Interviewer: The target is a bacterial GIY-YIG nuclease family protein: MDKKLRREALTEYRERKVYPGIFALHCDPAGQIWVGKAPDLATIENRMRFMLSSGSVAQPEFKSAIEAYGPDVFRFEELERLEPDLTPMARDTELKSRLAHWAEKLGARTI

The starting design is a 79-residue minibinder: KKKFKKLVLKLFKDFSDKDFKILIKYADIMLDIYEDEEELNEDYWSKILKKMVKSLRKEGASKKAIKEFKKLFKIFMKQ

Computed backbone of the complex, before any changes:
Amino acid sequence: MDKKLRREALTEYRERKVYPGIFALHCDPAGQIWVGKAPDLATIENRMRFMLSSGSVAQPEFKSAIEAYGPDVFRFEELERLEPDLTPMARDTELKSRLAHWAEKLGARTI
Amino acid sequence: KKKFKKLVLKLFKDFSDKDFKILIKYADIMLDIYEDEEELNEDYWSKILKKMVKSLRKEGASKKAIKEFKKLFKIFMKQ
């Protein structure tokens, strides 16, 4: 990567808006849906792929599904994008509310 | 966090394009976990670092890139 492209990537990285939101991981063979809160939707899929492949998840049933079907069967889906630039308190409050909404709507468990 | 991200990108500017992309990806994951997991103890972070190192190797990061990532991780955790 030449220096100009790397500088442009750095500038874009610094200036991007951060959208919090709610995501799902689907384990279709098990008929399971897991929903979670993302402080930053742009990075959450990479983070979840890392957590799945490394066995770093805390939930026993989530661990069991990973062990039974492998980490690669989980399908990522963005469910809802919240407003950028919320205060940390407003963001956390809204994330909790929307997480509960999606968990109930989809019959999903929370991560 | 923004200051830390700038430092990470500055320190990685001399790596290959492959190493640079991998290192930025894992730096982002680390910061995401830190923001979400406010009261994590040292034992948890040590386990996360070990697992991130394994993932970095699996994705083909050079030994030099992994060594620099470990340094940055430890600096970040000392604050």
């Amino acid at each position: 990567m030449d220096k100009k492209l790397r500088r442009e990537a750095l500038t874009e990285y610094r200036e991007r808006k951060v959208y919090p939101g709610i995501f799902a991981l689907h384990c279709d063979p098990a008929g399971q849906i897991w929903v979670g809160k993302a402080p930053d939707l742009a990075t959450i899929e990479n983070r979840m792929r890392f957590m799945l492949s490394s066995g770093s998840v805390a939930q026993p049933e989530f661990k069991s599904a990973i062990e039974a079907y492998g980490p690669d069967v989980f399908r990522f889906e963005e469910l809802e994008r919240l407003e950028p630039d919320l205060t940390p308190m407003a963001r956390d409050t809204e994330l909790k509310s929307r997480l509960a909404h999606w968990a109930e709507k989809l019959g999903a468990r929370t991560i | 966090k923004k200051k830390f991200k700038k430092l990470v990108l500055k320190l990685f500017k001399d790596f290959s394009d492959k190493d640079f992309k991998i290192l930025i990806k894992y730096a982002d994951i680390m910061l995401d976990i830190y923001e979400d997991e406010e009261e994590l103890n040292e034992d948890y972070w040590s386990k996360i670092l070990k697992k991130m190192v394994k993932s970095l190797r699996k994705e083909g990061a050079s030994k030099k890139a992994i060594k620099e990532f470990k340094k940055l991780f430890k600096i970040f955790m000392k604050q």

Where do they meet?

Designer: The binder's second helix lies across the target's Thr43, Asn46, Arg47 and Phe50. Its first helix meets the target's Arg6, Leu10 and Tyr13, and its third reaches Phe50, Ser54 and Ser56. These structures and all the binding effects, however plausible, are computed rather than measured.

Interviewer: What happens with I29S/I33W/E37W?

Designer: Predicted affinity falls sharply, and no reliable placement emerges. The binder's Ile29 and Ile33 originally rest against the target's Arg47 and Phe50, while loop residue Glu37 has no stable partner. Shrinking one isoleucine and enlarging the other may spoil the fit, but the mutations can't be judged separately.

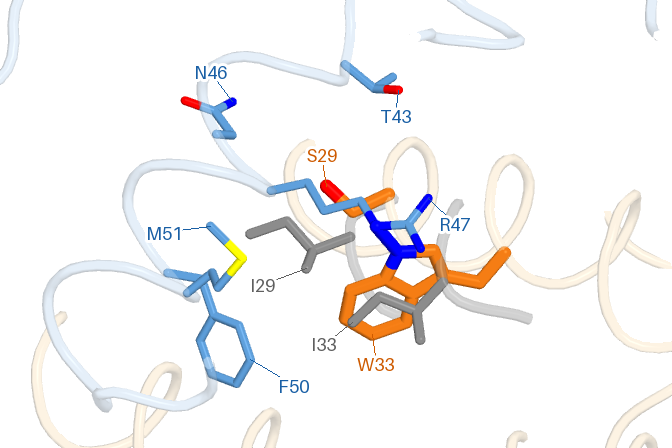
I33W and I29S near the target's Arg47, Phe50 and Met51, with old side chains gray, new ones orange and target residues blue. These views use one predicted model apiece and draw its polar contacts as dashes; the description keeps to bonds found in a majority of the models.

Interviewer: And E35K, in the second helix?

Designer: The prediction is essentially unchanged. The binder trades a salt bridge with the target's Arg91 for contact with Pro39, so that bridge seems dispensable.

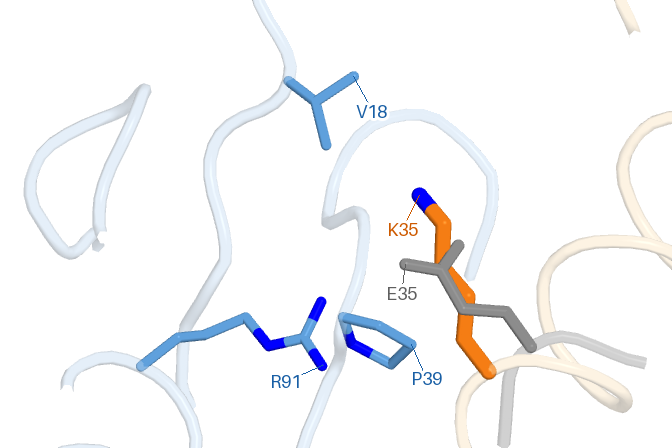
E35K with the target's Val18, Pro39 and Arg91.

Interviewer: How does D32S fare?

Designer: It comes out ahead in the prediction and becomes the current lead. The binder's Asp32 hydrogen-bonds to the target's Thr43 but sits near the similarly charged Asp40. Serine hydrogen-bonds to the target's Arg47 instead, and being neutral, it probably relieves the repulsion.

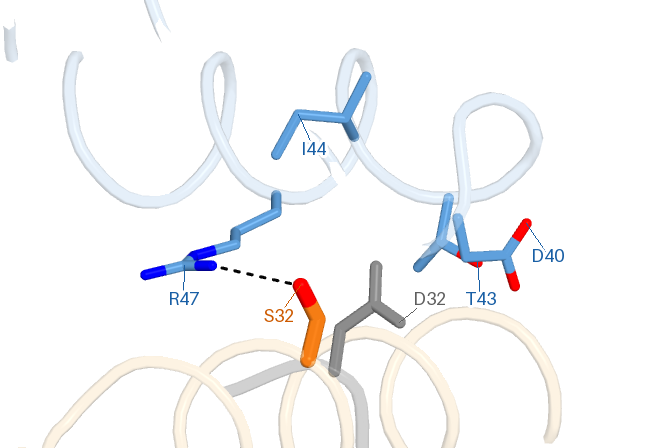
D32S with the target's Asp40, Thr43 and Arg47.

Interviewer: What about F12L, in the first helix?

Designer: It is a poorer predicted binder. The binder's Phe12 only grazes the target's Arg6, whereas leucine touches Arg6, Arg7 and Leu10. However, the binder's Lys5 loses its hold on the target's Tyr13, which may outweigh those gains.

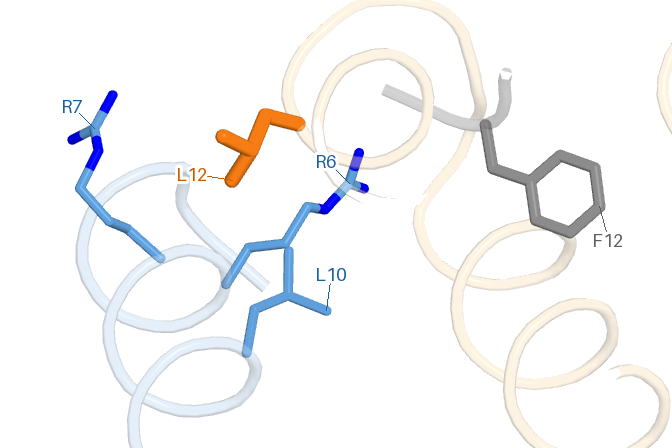
F12L near the target's Arg6, Arg7 and Leu10, with the old binder laid onto the new pose.

Interviewer: And F15R, in the following loop?

Designer: Predicted affinity holds steady. Either residue hydrogen-bonds to the target's Arg6 through its own backbone, which probably explains why the side chain matters little.

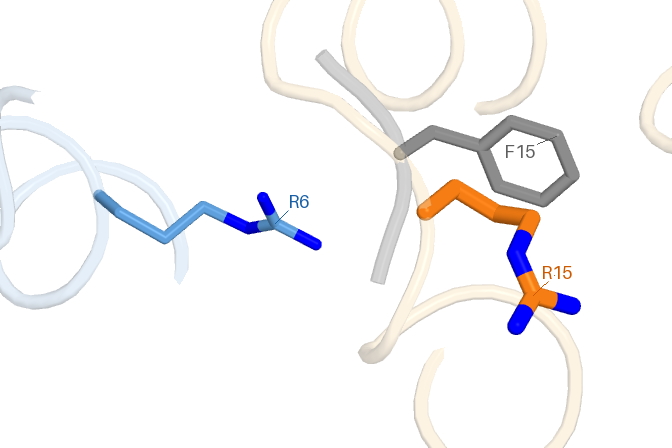
F15R beside the target's Arg6.

Interviewer: What does L9I/F12Q/I33V do?

Designer: The modelled interaction gets far weaker, and the binder's position becomes uncertain. In the current lead, Leu9 lies against the target's Leu10, Tyr13 and Arg14, Phe12 skims Arg6, and Ile33 meets Arg47. Two helices change together, so no single mutation can be blamed.

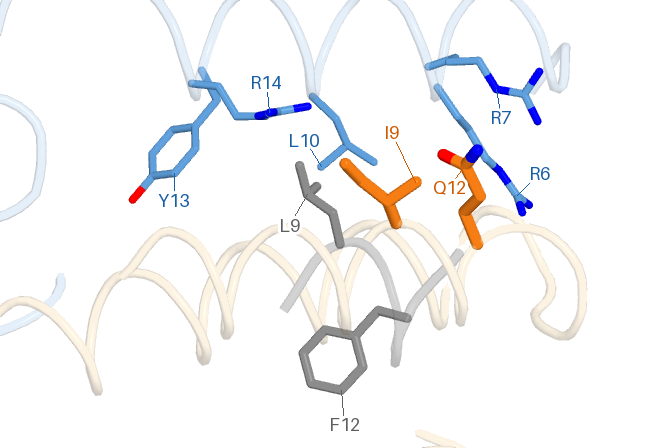
L9I and F12Q near the target's Arg6, Leu10 and Tyr13.

Interviewer: And I29L?

Designer: It comes out far behind in the prediction, with no trustworthy pose. The binder's Ile29 nestles against the target's Asn46, Arg47 and Phe50. Leucine is the same size and also hydrophobic but branches differently, which suggests that exact shape matters here.

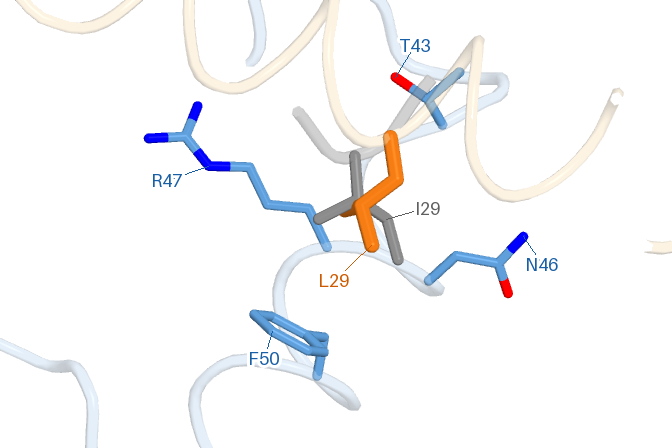
I29L with the target's Asn46, Arg47 and Phe50.

Interviewer: What about D17L, early in the second helix?

Designer: Predicted affinity rises, so it joins D32S in the current lead. The binder gives up a salt bridge with the target's Arg6 and a hydrogen bond to Met1's backbone, and its leucine settles against Leu5. Meanwhile the binder's Phe20 shifts from Arg6 to Ala9, and its Asp28 gains a salt bridge with Arg16. Burying nonpolar surface may be worth more here than an ion pair competing with water.

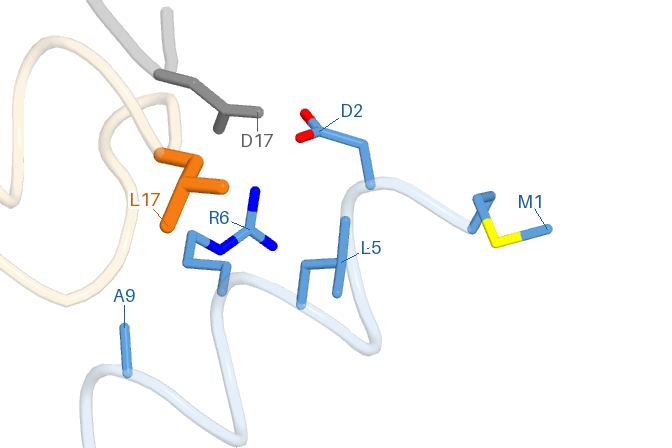
D17L with the target's Met1, Leu5 and Arg6.

Interviewer: How does Y26R/I29W/I33K do?

Designer: It is expected to hurt badly, and no dependable complex appears. The binder's Tyr26 and Ile29 normally touch the target's Phe50, and Ile33 touches Arg47 and Met51. Added bulk, or positive charge near Arg47, could be responsible.

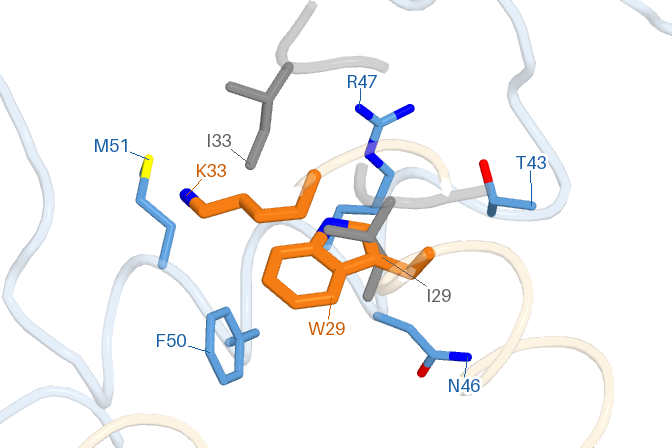
I29W and I33K near the target's Arg47, Phe50 and Met51.

Interviewer: And S32Y?

Designer: Predicted affinity falls steeply, leaving the pose unresolved. The binder's Ser32 hydrogen-bonds to the target's Arg47. Tyrosine also offers a hydroxyl, but on a ring that is probably too big for the space.

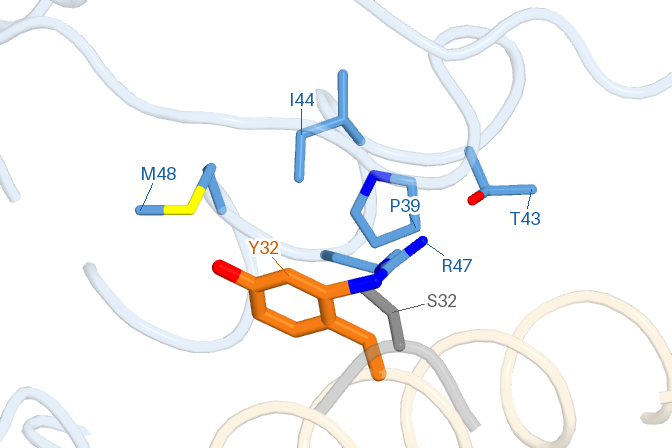
S32Y with the target's Pro39, Thr43 and Arg47.

Interviewer: What happens with E37F?

Designer: The modelled interaction stays about level. Glutamate and phenylalanine both merely brush the target's Arg47, so this binder loop position appears to contribute little.

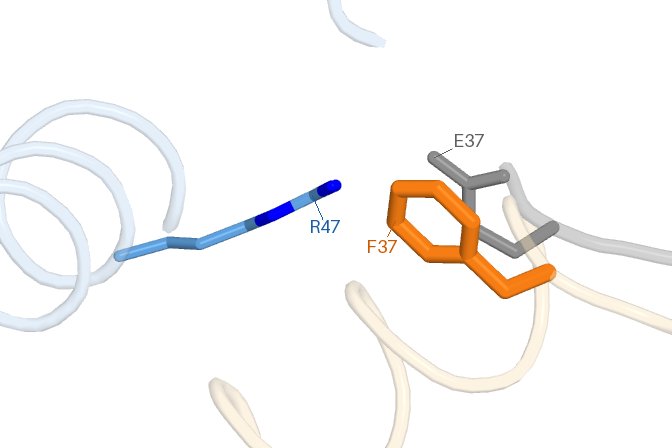
E37F beside the target's Arg47.

Interviewer: And K25Q/D28F/K51N?

Designer: That is a much poorer predicted binder. The binder's residue 25 loses contact with the target's Asn46. Phe28 touches the target's Leu10 and Tyr13, but cannot make aspartate's hydrogen bond to Tyr13 or salt bridge with Arg16. Asn51 keeps the target's Ser54 and Ser56 but loses Phe50. Any of these losses could matter.

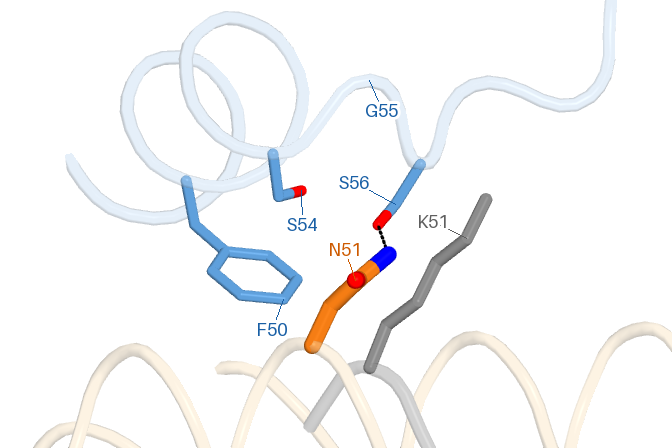
K51N with the target's Phe50, Ser54 and Ser56.

Interviewer: What does V8P/K51V/M52L do?

Designer: The modelled interaction gets much weaker, and the binder shifts. Its residue 8 leaves the target's Tyr13, and residue 52 leaves Phe50. Val51 touches the target's Arg49 and Phe50, without lysine's hydrogen bonds to Ser54 and Ser56. Proline may also distort the first helix, though that effect isn't isolated.

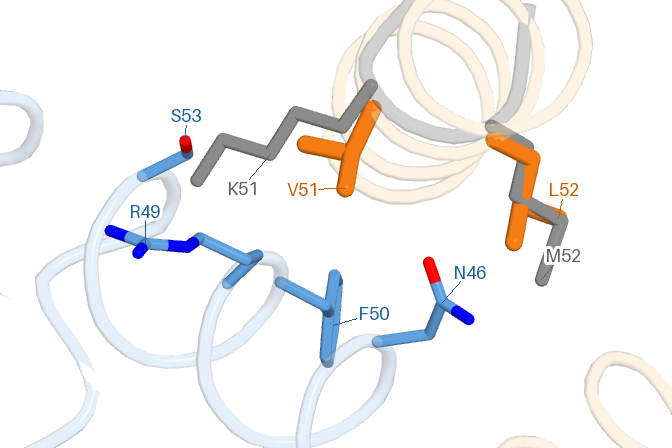
K51V and M52L near the target's Arg49 and Phe50, with the old binder laid onto the new pose.

Interviewer: How about K5R/L9V/I48M?

Designer: The combination is expected to help, and all three enter the current lead. The binder's Lys5 leans on the target's Tyr13 and Arg14, whereas arginine hydrogen-bonds to the backbone of Tyr13 and Arg16, despite sharing Arg16's charge. Val9 keeps the target's Leu10 and Tyr13 but loses Arg14. In the third helix, Met48 rests against the target's Phe50, which isoleucine hardly reaches. The credit belongs to the set.

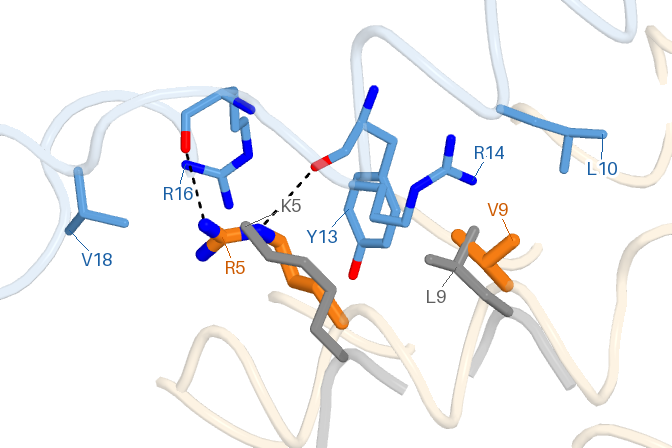
K5R and L9V near the target's Leu10, Tyr13 and Arg16.

Interviewer: And I29W on its own?

Designer: It comes out far behind in the prediction, with no convincing placement. Tryptophan presumably cannot fit where the binder's isoleucine meets the target's Asn46, Arg47 and Phe50.

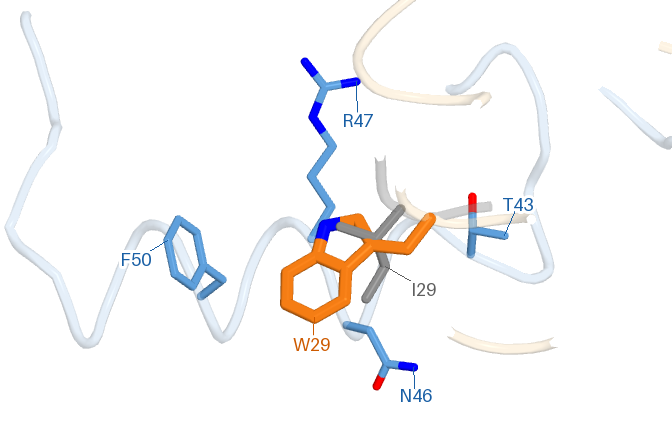
I29W with the target's Asn46, Arg47 and Phe50.

Interviewer: What about K13G, in the first helix?

Designer: Predicted affinity barely moves, so the current lead stands. Glycine keeps the backbone hydrogen bond to the target's Arg6. Lysine's contact with the target's Leu10 disappears, as does the bond from the binder's Phe15 to Arg6, apparently at little cost.

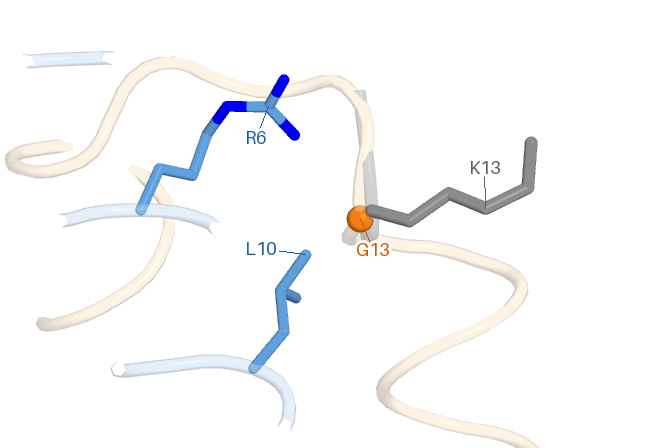
K13G with the target's Arg6 and Leu10.

Interviewer: Which design is best overall?

Designer: The one carrying K5R/L9V/D17L/D32S/I48M, a far better predicted binder than the start, with a confidently modelled interface: KKKFRKLVVKLFKDFSLKDFKILIKYADIMLSIYEDEEELNEDYWSKMLKKMVKSLRKEGASKKAIKEFKKLFKIFMKQ

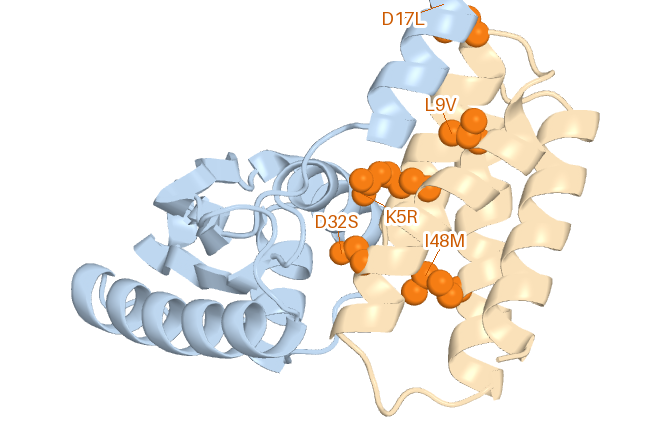
The whole final complex, with the target pale blue, the binder pale orange and side chains that differ from the start as orange spheres.

Interviewer: What does this target want from a binder?

Designer: Around the target's Arg47 and Phe50, the predictions favor isoleucine at binder position 29 and a small, neutral hydrogen-bonding residue at 32. Near the target's Leu5, they favor leucine over aspartate at 17.

The best model also covers the target's Leu10 and Tyr13 with the binder's Val9 and Phe20, and Phe50 with Tyr26, Met48 and Met52, while the binder's Ile33 meets Arg47 and Met51. Polar links run from the binder's Arg5 and Asp28 to the target's Tyr13 and Arg16, from Asp36 to Arg47, and from Lys51 to Ser56. None of those binder residues is tested alone.

Binder positions 13, 15, 35 and 37 tolerate the substitutions tried. The predictions argue against reshaping Ile29, putting a bulky ring at 32, or swapping Phe12 for leucine, and they suggest caution with combinations that loosen contact with the target's Tyr13 or Phe50.